# Substitutions in a minibinder against a Bacillota ACT domain-containing protein

The target was an ACT domain-containing protein from Bacillota.

Target sequence: MIRQVSIFIENHEGRLNNILKILADNKINIRSLNIADATDFGIVRLILQDTEKGIEVLKRNEVITSITPVLAAEISDDPGGLSTLVDALTQAKINIIYAYSFLPKNTDNAIIIIRVDDENQKQAITTLESVQGVNLLDRETLLLK

Starting minibinder sequence: MTAEEAAAAIRRRAGIGDTPEELRVVLRTAEIIANGEFRRNFQEILGLVVGLGYSEDRSIRIMEEIRAINREAEAERQ

Folding the sequences together gives this model.
Amino acid sequence: MIRQVSIFIENHEGRLNNILKILADNKINIRSLNIADATDFGIVRLILQDTEKGIEVLKRNEVITSITPVLAAEISDDPGGLSTLVDALTQAKINIIYAYSFLPKNTDNAIIIIRVDDENQKQAITTLESVQGVNLLDRETLLLK
Amino acid sequence: MTAEEAAAAIRRRAGIGDTPEELRVVLRTAEIIANGEFRRNFQEILGLVVGLGYSEDRSIRIMEEIRAINREAEAERQ
């Protein structure tokens, strides 16, 4: 499982910029970013090169922060690769809560970040390990991409 | 809605309160709801819930239940 950093923000104006500046000032590289809205707050989802340092720095700056375990899947760039992944999880009755892109530096393959319910994590891993064209990445392998 | 009633609702509907840390968050949140101070103290409640160490989506669900309970408490006062 990959450790996604989830940031909860109540006020959007200037807050994202401040968070990005905090990370840059502490030399923490952002490998992927996704933004979502909940009813009463915004959510910034980050994959950081140095997760532990990033969390420490954010919390020290009073940023409301949590860790969310996610999957990272490398998929060949052939058409239908993502559909094959989604179909496998659907047939296993595993709901995808959200997914977003991770832009690799060292491959032409697509990398997708996927969140499933905590109770489905082990089954999701087993399911996707059996799918041709899908390569689940651990943290070290993902961050080399 | 009393603080006791709000705390029971939070424990039942959000599924938290089984540890001392969770119970402290439940009791503080219930007090805020009972006093009609939810909007003013929203950031505090969010920080307390996220501080329990749950994943993003579980924290969101807990906050949604707390907000719903607060709306019921507000409706009772009107």

All structures were computed rather than measured, so every effect on binding drawn from them should be read as a prediction.

## Phe42Met and Glu56Val

The first mutant combined Phe42Met in binder helix 3 with Glu56Val in helix 4. Phe42 had rested against target Glu10, Asp40 and Phe41, while Glu56 had formed hydrogen bonds with target Gln4 and Ser6 and a salt bridge with Arg45. The mutant was far inferior to the starting design by the score. No reliable binding pose emerged, possibly because valine cannot replace the carboxylate's polar bonds, although either substitution could have contributed.

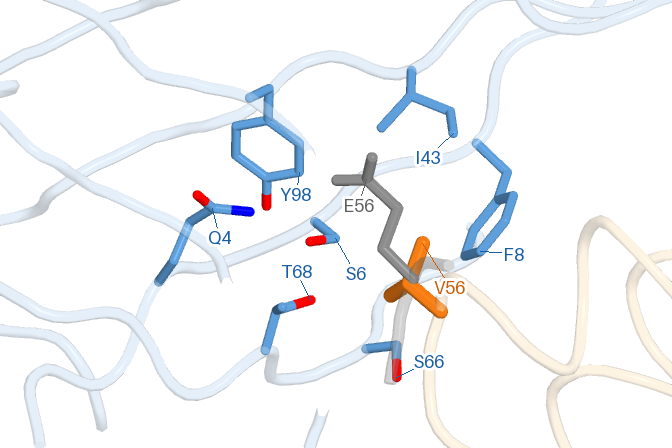
Glu56Val, with the old side chain in gray, the new one in orange and target residues, including Gln4, Ser6 and Phe8, in blue. Here and below, any dashes link polar atoms that lie close in one sampled model; the text counts only contacts that most of the models share.

## Val50Met and Arg67Pro

Val50Met altered a helix 3 residue touching target Phe8, Ile64 and Ser66, and Arg67Pro replaced a helix 4 residue salt-bridged to target Asp40. The modelled interface was about as good as before, and the starting design was retained. Met50 still met target Phe8 and Ile64, and Pro67 lay against Asp40. Flexible methionine apparently suited this hydrophobic patch, and the salt bridge seemed dispensable.

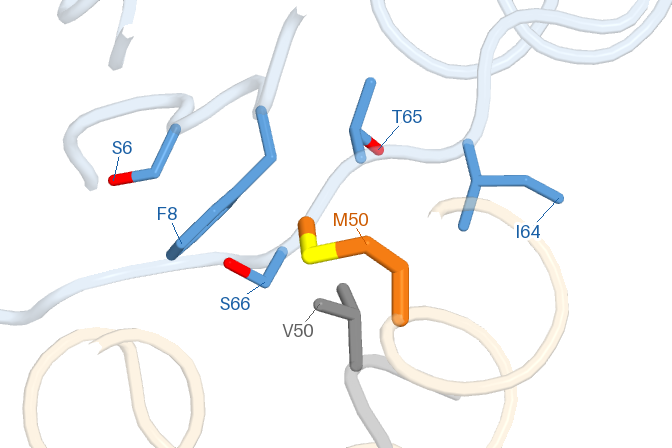
Val50Met beside target Phe8, Ile64 and Ser66.

## Glu56Trp and Ser59Ile

Both Glu56Trp and Ser59Ile lay in helix 4, where Glu56 had bonded to target Gln4, Ser6 and Arg45, and Ser59 had touched target Phe8. The modelled interface deteriorated sharply. The binder could not be placed with confidence, perhaps because two larger, hydrophobic side chains crowded the target's strands and left polar groups unpaired.

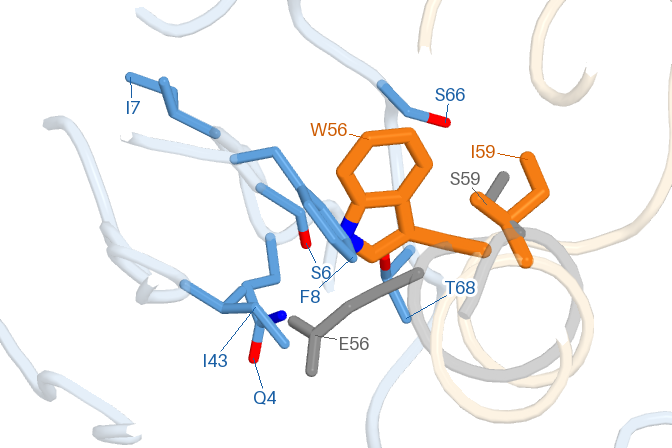
Glu56Trp and Ser59Ile near target Gln4, Ser6, Phe8 and Ile43.

## Val50Phe and Asp57Glu

Val50Phe enlarged the residue facing target Phe8, Ile64 and Ser66. Asp57Glu lengthened a helix 4 side chain that paired with target Arg115, close to the like-charged Asp117. By the score, this mutant was inferior to the best design so far. Glu57 kept the salt bridge and reached target Ile97, while Phe50 touched Phe8 and Ile64 but not Ser66. Binder Gln43 and Leu46 also lost contacts, suggesting that the rigid ring disturbed the seating of helix 3.

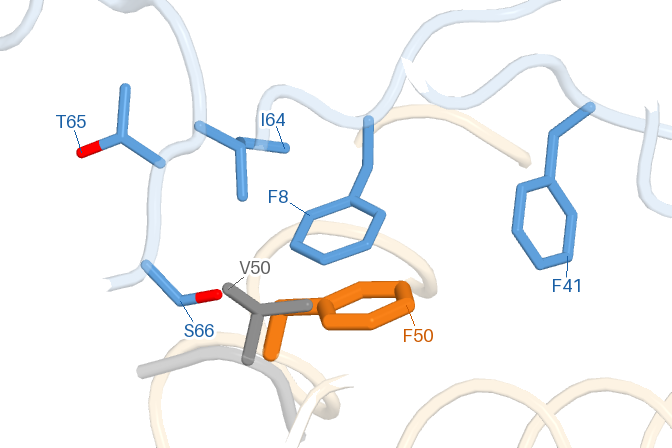
Val50Phe with target Phe8, Phe41, Ile64 and Ser66.

## Glu56Gln and Ile60Thr

Glu56Gln neutralized the partner of target Arg45, and Ile60Thr put a smaller, polar residue where helix 4 had met target Phe41 and Ile43. The result was far inferior by the score and had no dependable pose. Glutamine preserves glutamate's shape, so the missing charge may have mattered, but so may the reduced hydrophobic surface at position 60.

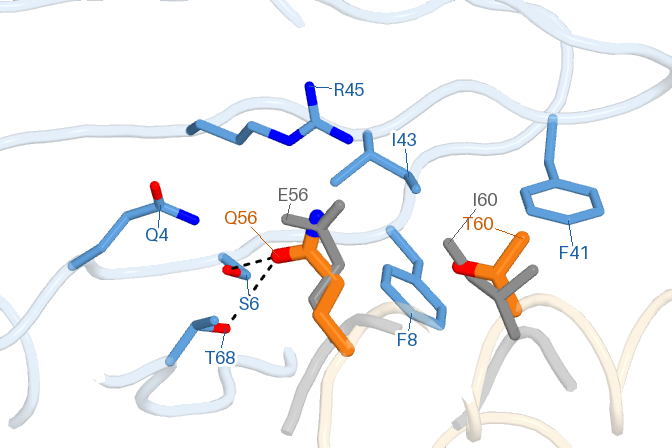
Glu56Gln and Ile60Thr among target Ser6, Phe41, Ile43 and Arg45.

## Ser55Met and Arg67Ser

Ser55Met changed a loop residue that touched target Thr68 and hydrogen-bonded to Arg115, while Arg67Ser shortened the salt-bridge partner of target Asp40. The score was essentially unchanged, and neither substitution was kept. Met55 lay against target Pro69 and Asp118, and Ser67 formed a hydrogen bond with Asp40. These new contacts may have roughly offset those lost.

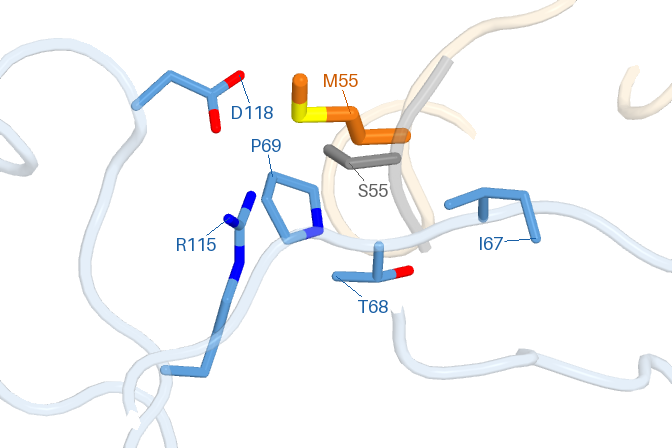
Ser55Met near target Thr68, Pro69, Arg115 and Asp118.

## Ser55Trp and Glu56His

Ser55Trp and Glu56His placed rings at adjacent positions that had engaged target Arg115 and Arg45, respectively. A severe deterioration of the modelled interface followed, leaving the binder's position uncertain. Histidine, being mostly neutral, probably could not stand in for glutamate, and the bulk of tryptophan may have added strain.

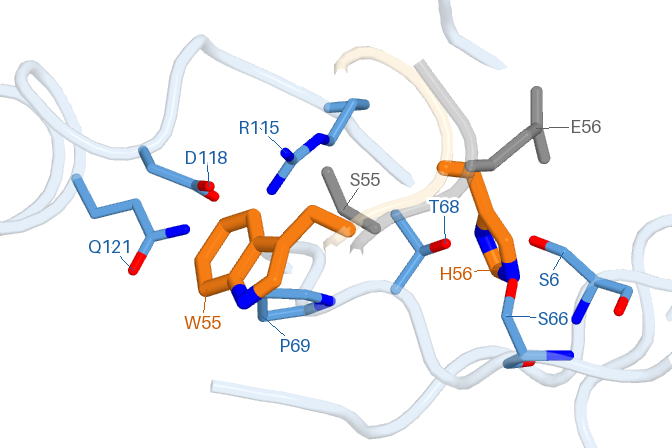
Glu56His and Ser55Trp, laid onto the earlier design's pose, with target Ser6, Thr68, Pro69 and Arg115.

## Ser55Glu and Glu56Ala

Together, Ser55Glu and Glu56Ala moved a carboxylate from the site facing target Gln4, Ser6 and Arg45 to the loop position beside Arg115. This mutant was much inferior by the score, and no trustworthy complex was obtained. A neighboring negative charge apparently could not replace one placed directly among those polar partners.

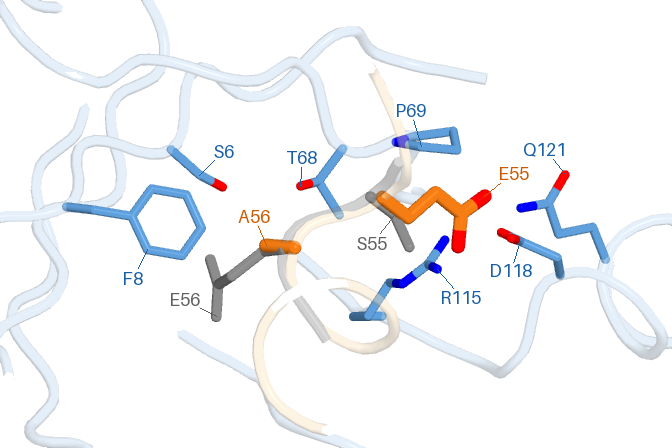
Glu56Ala and Ser55Glu, superimposed on the earlier design's pose, with target Ser6, Phe8, Thr68 and Arg115.

## Phe42Leu and Leu46Trp

Phe42Leu and Leu46Trp redistributed bulk along helix 3. Phe42 had covered target Glu10, Asp40 and Phe41, and Leu46 had sat among target Phe8, Phe41 and Ile64. The modelled interface deteriorated greatly. Leu42 retained only target Glu10, and Trp46 retained Phe8 and Ile64. Both positions, along with binder Ile60, lost target Phe41, suggesting that the hydrophobic cluster around this ring had opened.

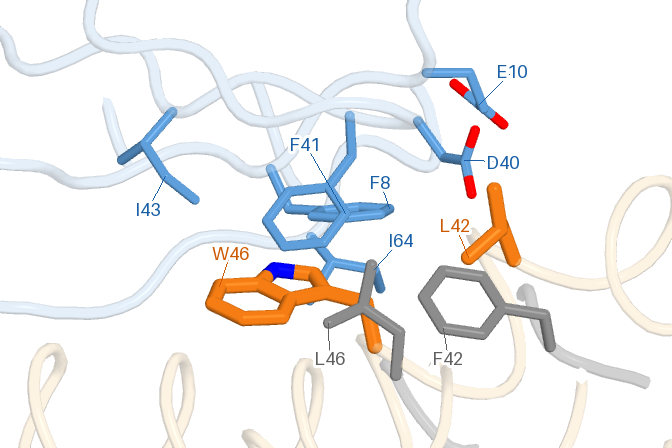
Leu46Trp and Phe42Leu against target Phe8, Glu10, Phe41 and Ile64.

## Val50Ala and Asp57Ala

Val50Ala trimmed the side chain on target Phe8, Ile64 and Ser66, and Asp57Ala removed the charge between target Arg115 and Asp117. By the score, the pair was far inferior to the best design so far. No convincing pose remained, plausibly because hydrophobic packing and a salt bridge were given up together.

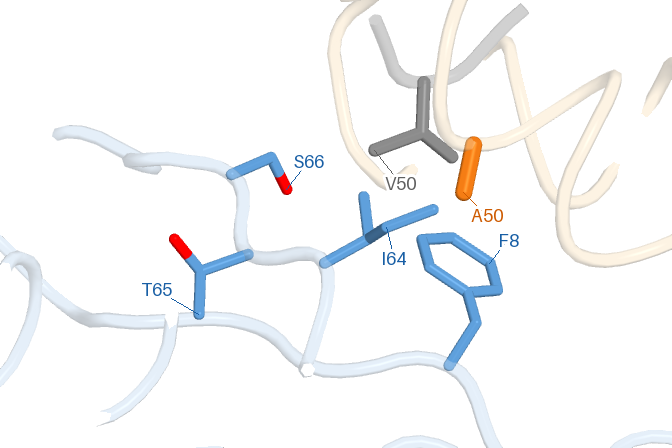
Val50Ala opposite target Phe8, Ile64 and Ser66.

## Phe42Asp and Glu56Gln

Phe42Asp replaced the ring lying on target Glu10, Asp40 and Phe41, while Glu56Gln replaced the acid paired with target Arg45. The modelled interface deteriorated drastically, and the binder had no well-defined placement. Repulsion between Asp42 and the target's acids may have compounded the loss of the salt bridge.

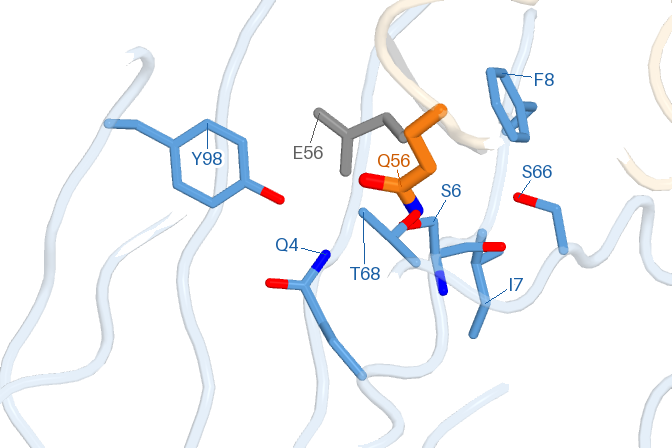
Glu56Gln, laid onto the earlier design's pose, near target Gln4, Ser6 and Tyr98.

## Gly47Leu and Val50Phe

Gly47Leu added a side chain where helix 3 had only grazed target Ile64, and Val50Phe enlarged the residue on target Phe8, Ile64 and Ser66. The mutant proved far inferior by the score. Its contacts could not be assigned reliably, but extra bulk on successive turns may have held the helix away from the target's strands.

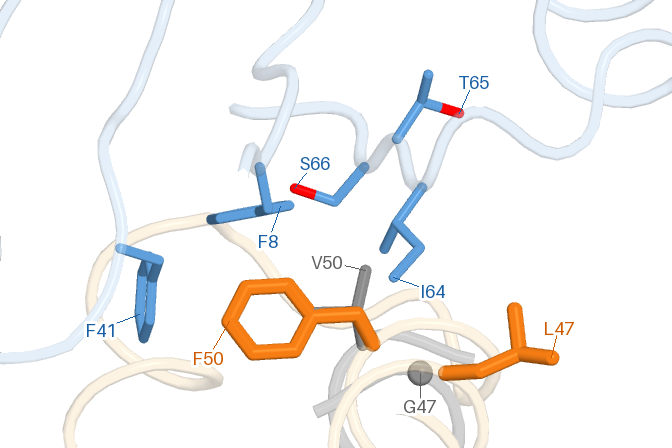
Val50Phe and Gly47Leu beside target Phe8, Phe41 and Ile64.

## Val50Tyr and Ile60Trp

Val50Tyr and Ile60Trp introduced aromatic rings where valine had met target Phe8, Ile64 and Ser66, and isoleucine had met target Phe41 and Ile43. The modelled interface deteriorated markedly. Yet both positions kept their partners, and Trp60 also reached target Phe8, Ala38 and Gly42. Binder Leu46 lost target Phe41 and Ile64, so the rings may have made their contacts at the expense of the surrounding fit.

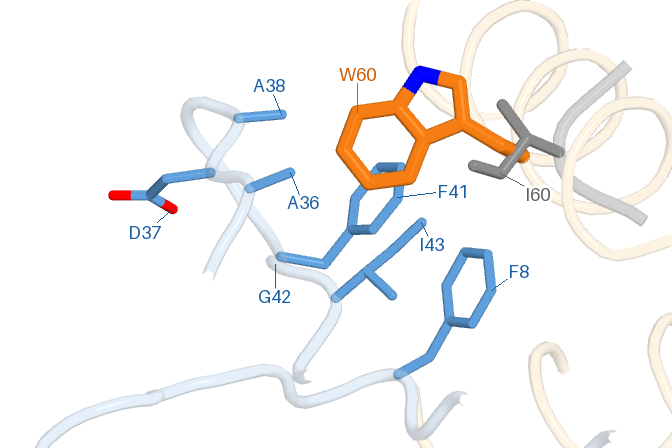
Ile60Trp among target Phe8, Ala38, Phe41, Gly42 and Ile43.

## Gln43His and Asp57Glu

Gln43His changed a helix 3 residue resting on target Ile64, and Asp57Glu extended the acid between target Arg115 and Asp117. This mutant was superior by the score and became the best design so far, with both substitutions carried forward. His43 stayed on target Ile64 and added a hydrogen bond to Glu10. Glu57 kept its salt bridge to target Arg115, touched Ile97 and may have eased repulsion from Asp117. Neither substitution was tested alone, but the contrast with Val50Phe and Asp57Glu showed that the accompanying change mattered.

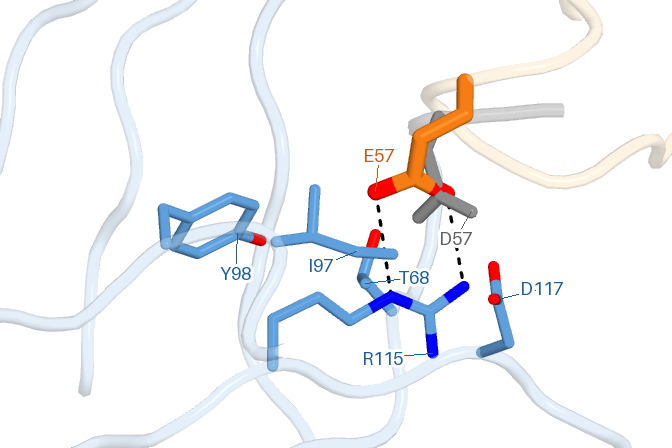
Asp57Glu with target Ile97, Arg115 and Asp117.

## Phe38Tyr and Arg67Val

Phe38Tyr added a hydroxyl to a helix 3 residue with no persistent target contact. Arg67Val replaced a residue that now touched target Thr39 as well as pairing with Asp40. The modelled interface improved, and both substitutions joined the best design so far. Tyr38 hydrogen-bonded to target Asp40, Val67 lay against Thr39 and Asp40, and binder Glu64 gained hydrogen bonds to target Thr39. Together these bonds may have held the target loop better than the arginine had.

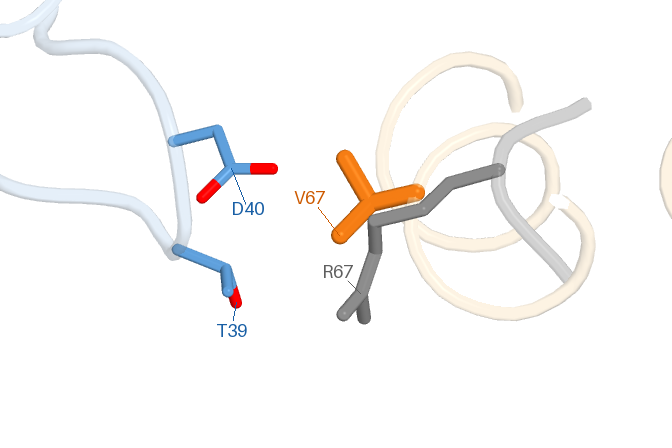
Arg67Val beside target Thr39 and Asp40.

## Phe42Asn and Glu64Phe

Phe42Asn made the residue over target Glu10, Asp40 and Phe41 small and polar, while Glu64Phe replaced the helix 4 residue hydrogen-bonded to target Thr39. The combination was inferior by the score. Asn42 touched only target Glu10, Phe64 found no lasting partner, and binder Tyr38 lost its bond to target Asp40. A looser hold on the target loop was the likely cause.

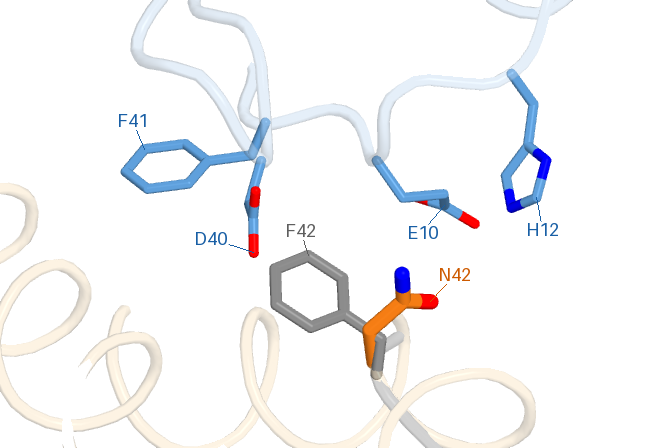
Phe42Asn near target Glu10, His12, Asp40 and Phe41.

## Glu56Arg and Arg71Lys

Glu56Arg reversed the charge of a residue then bonded to target Gln4, Ser6, Arg45 and Tyr98. Arg71Lys conserved the charge of a helix 4 residue paired with target Asp40. The modelled interface deteriorated severely, with no credible pose. Placing arginine opposite target Arg45 was the more plausible cause, although the lysine's effect was not separated.

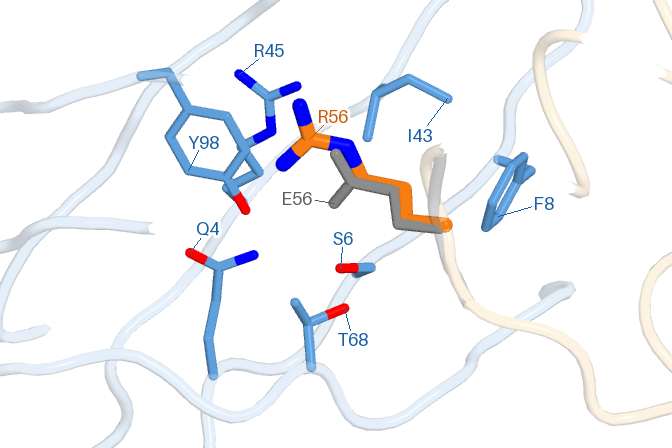
Glu56Arg, overlaid on the earlier design's pose, with target Gln4, Ser6, Arg45 and Tyr98.

## Val50Gln and Ser55Tyr

Val50Gln put an amide where valine had rested on target Phe8 and Ile64, and Ser55Tyr enlarged a loop residue that by then only brushed target Arg115 and Asp118. By the score, the mutant was far inferior. Gln50 hydrogen-bonded to target Ser66 and the backbone of Ser6 and Phe8, while Tyr55 met target Pro69 and Asp118. These gains apparently did not repay the cost of burying an amide or the loss of bonds from binder Tyr38 and His43 to target Asp40 and Glu62, respectively.

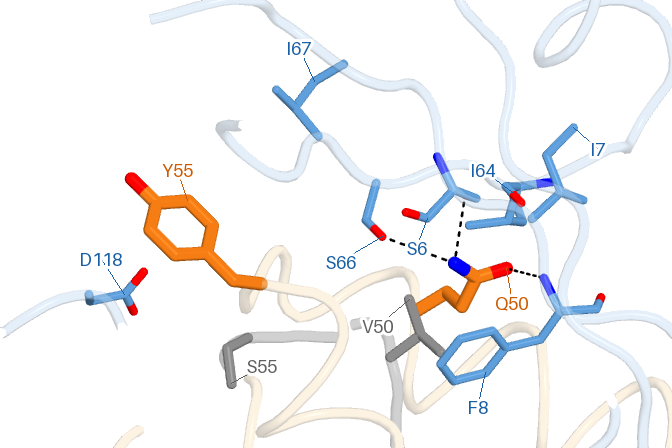
Val50Gln and Ser55Tyr with target Ser6, Phe8, Ser66 and Asp118.

## Phe42Leu and Glu64Lys

Phe42Leu reduced the side chain on target Glu10, Asp40 and Phe41, and Glu64Lys reversed the charge of the residue bonded to target Thr39. The mutant was comparable by the score to the best design so far and was not adopted. Leu42 kept target Glu10 and Asp40, Lys64 scarcely reached Ala38, and a new salt bridge from binder Arg39 to target Asp40 may have offset the losses. This tolerance of leucine hinted that Leu46Trp had been the costlier half of the earlier pair, though the backgrounds differed.

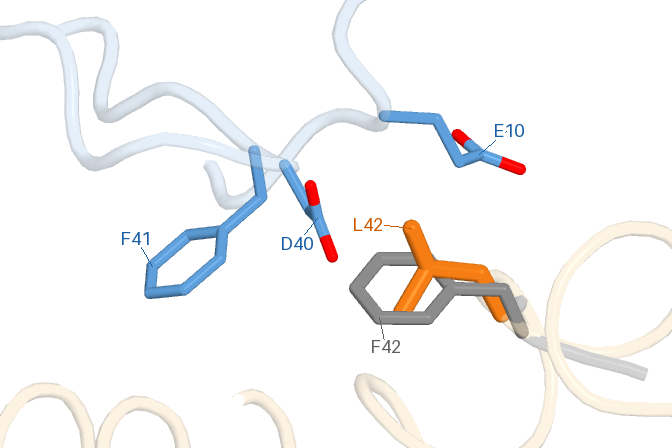
Phe42Leu against target Glu10, Asp40 and Phe41.

## The design with Phe38Tyr, Gln43His, Asp57Glu and Arg67Val

The best design overall carried Phe38Tyr, Gln43His, Asp57Glu and Arg67Val. It was far superior to the starting design by the score, and its interface was predicted with confidence.

Final sequence: MTAEEAAAAIRRRAGIGDTPEELRVVLRTAEIIANGEYRRNFHEILGLVVGLGYSEERSIRIMEEIVAINREAEAERQ

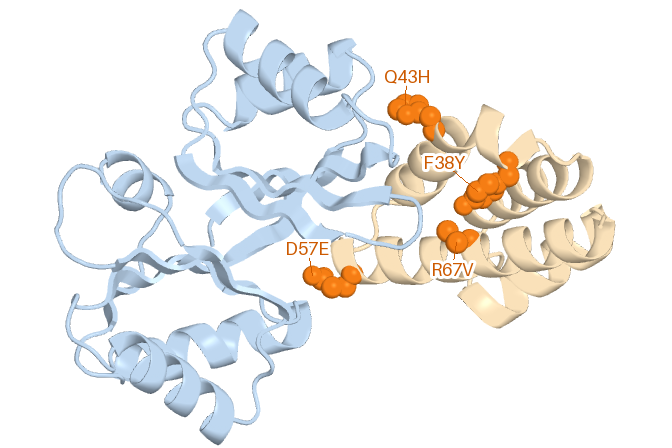
The whole final complex, with the target in pale blue, the binder in pale orange and side chains that differ from the start as orange spheres.

## What the predictions favored

The predictions most consistently favored glutamate at binder position 56, where it paired with target Arg45 and hydrogen-bonded to Gln4, Ser6 and Tyr98. Every mutant that replaced it lacked a reliable pose, although each carried a second substitution. Beside this polar site, they favored moderately sized hydrophobic residues, with binder Leu46, Val50, Ile60 and Met63, alongside the small Ser59, covering target Phe8, Phe41, Ile43 and Ile64. Phenylalanine suited position 42, where leucine was tolerated in one pairing, as methionine was at position 50.

Around this core, the favored design offered hydrogen bonds from Tyr38, His43 and Glu64 to target Asp40, Glu10 and Thr39, respectively, and salt bridges from Glu57 and Arg71 to target Arg115 and Asp40. Position 67 needed no positive charge and was well served by valine.

Within the limits of paired substitutions, the predictions argued against removing the charge at position 56, placing small polar residues at 42 or 60, adding bulk at 46, 47 or 60, and using aromatic, polar or very small side chains at 50. They favored new contacts at the rim that left the hydrophobic core and the polar bonds of Glu56 in place.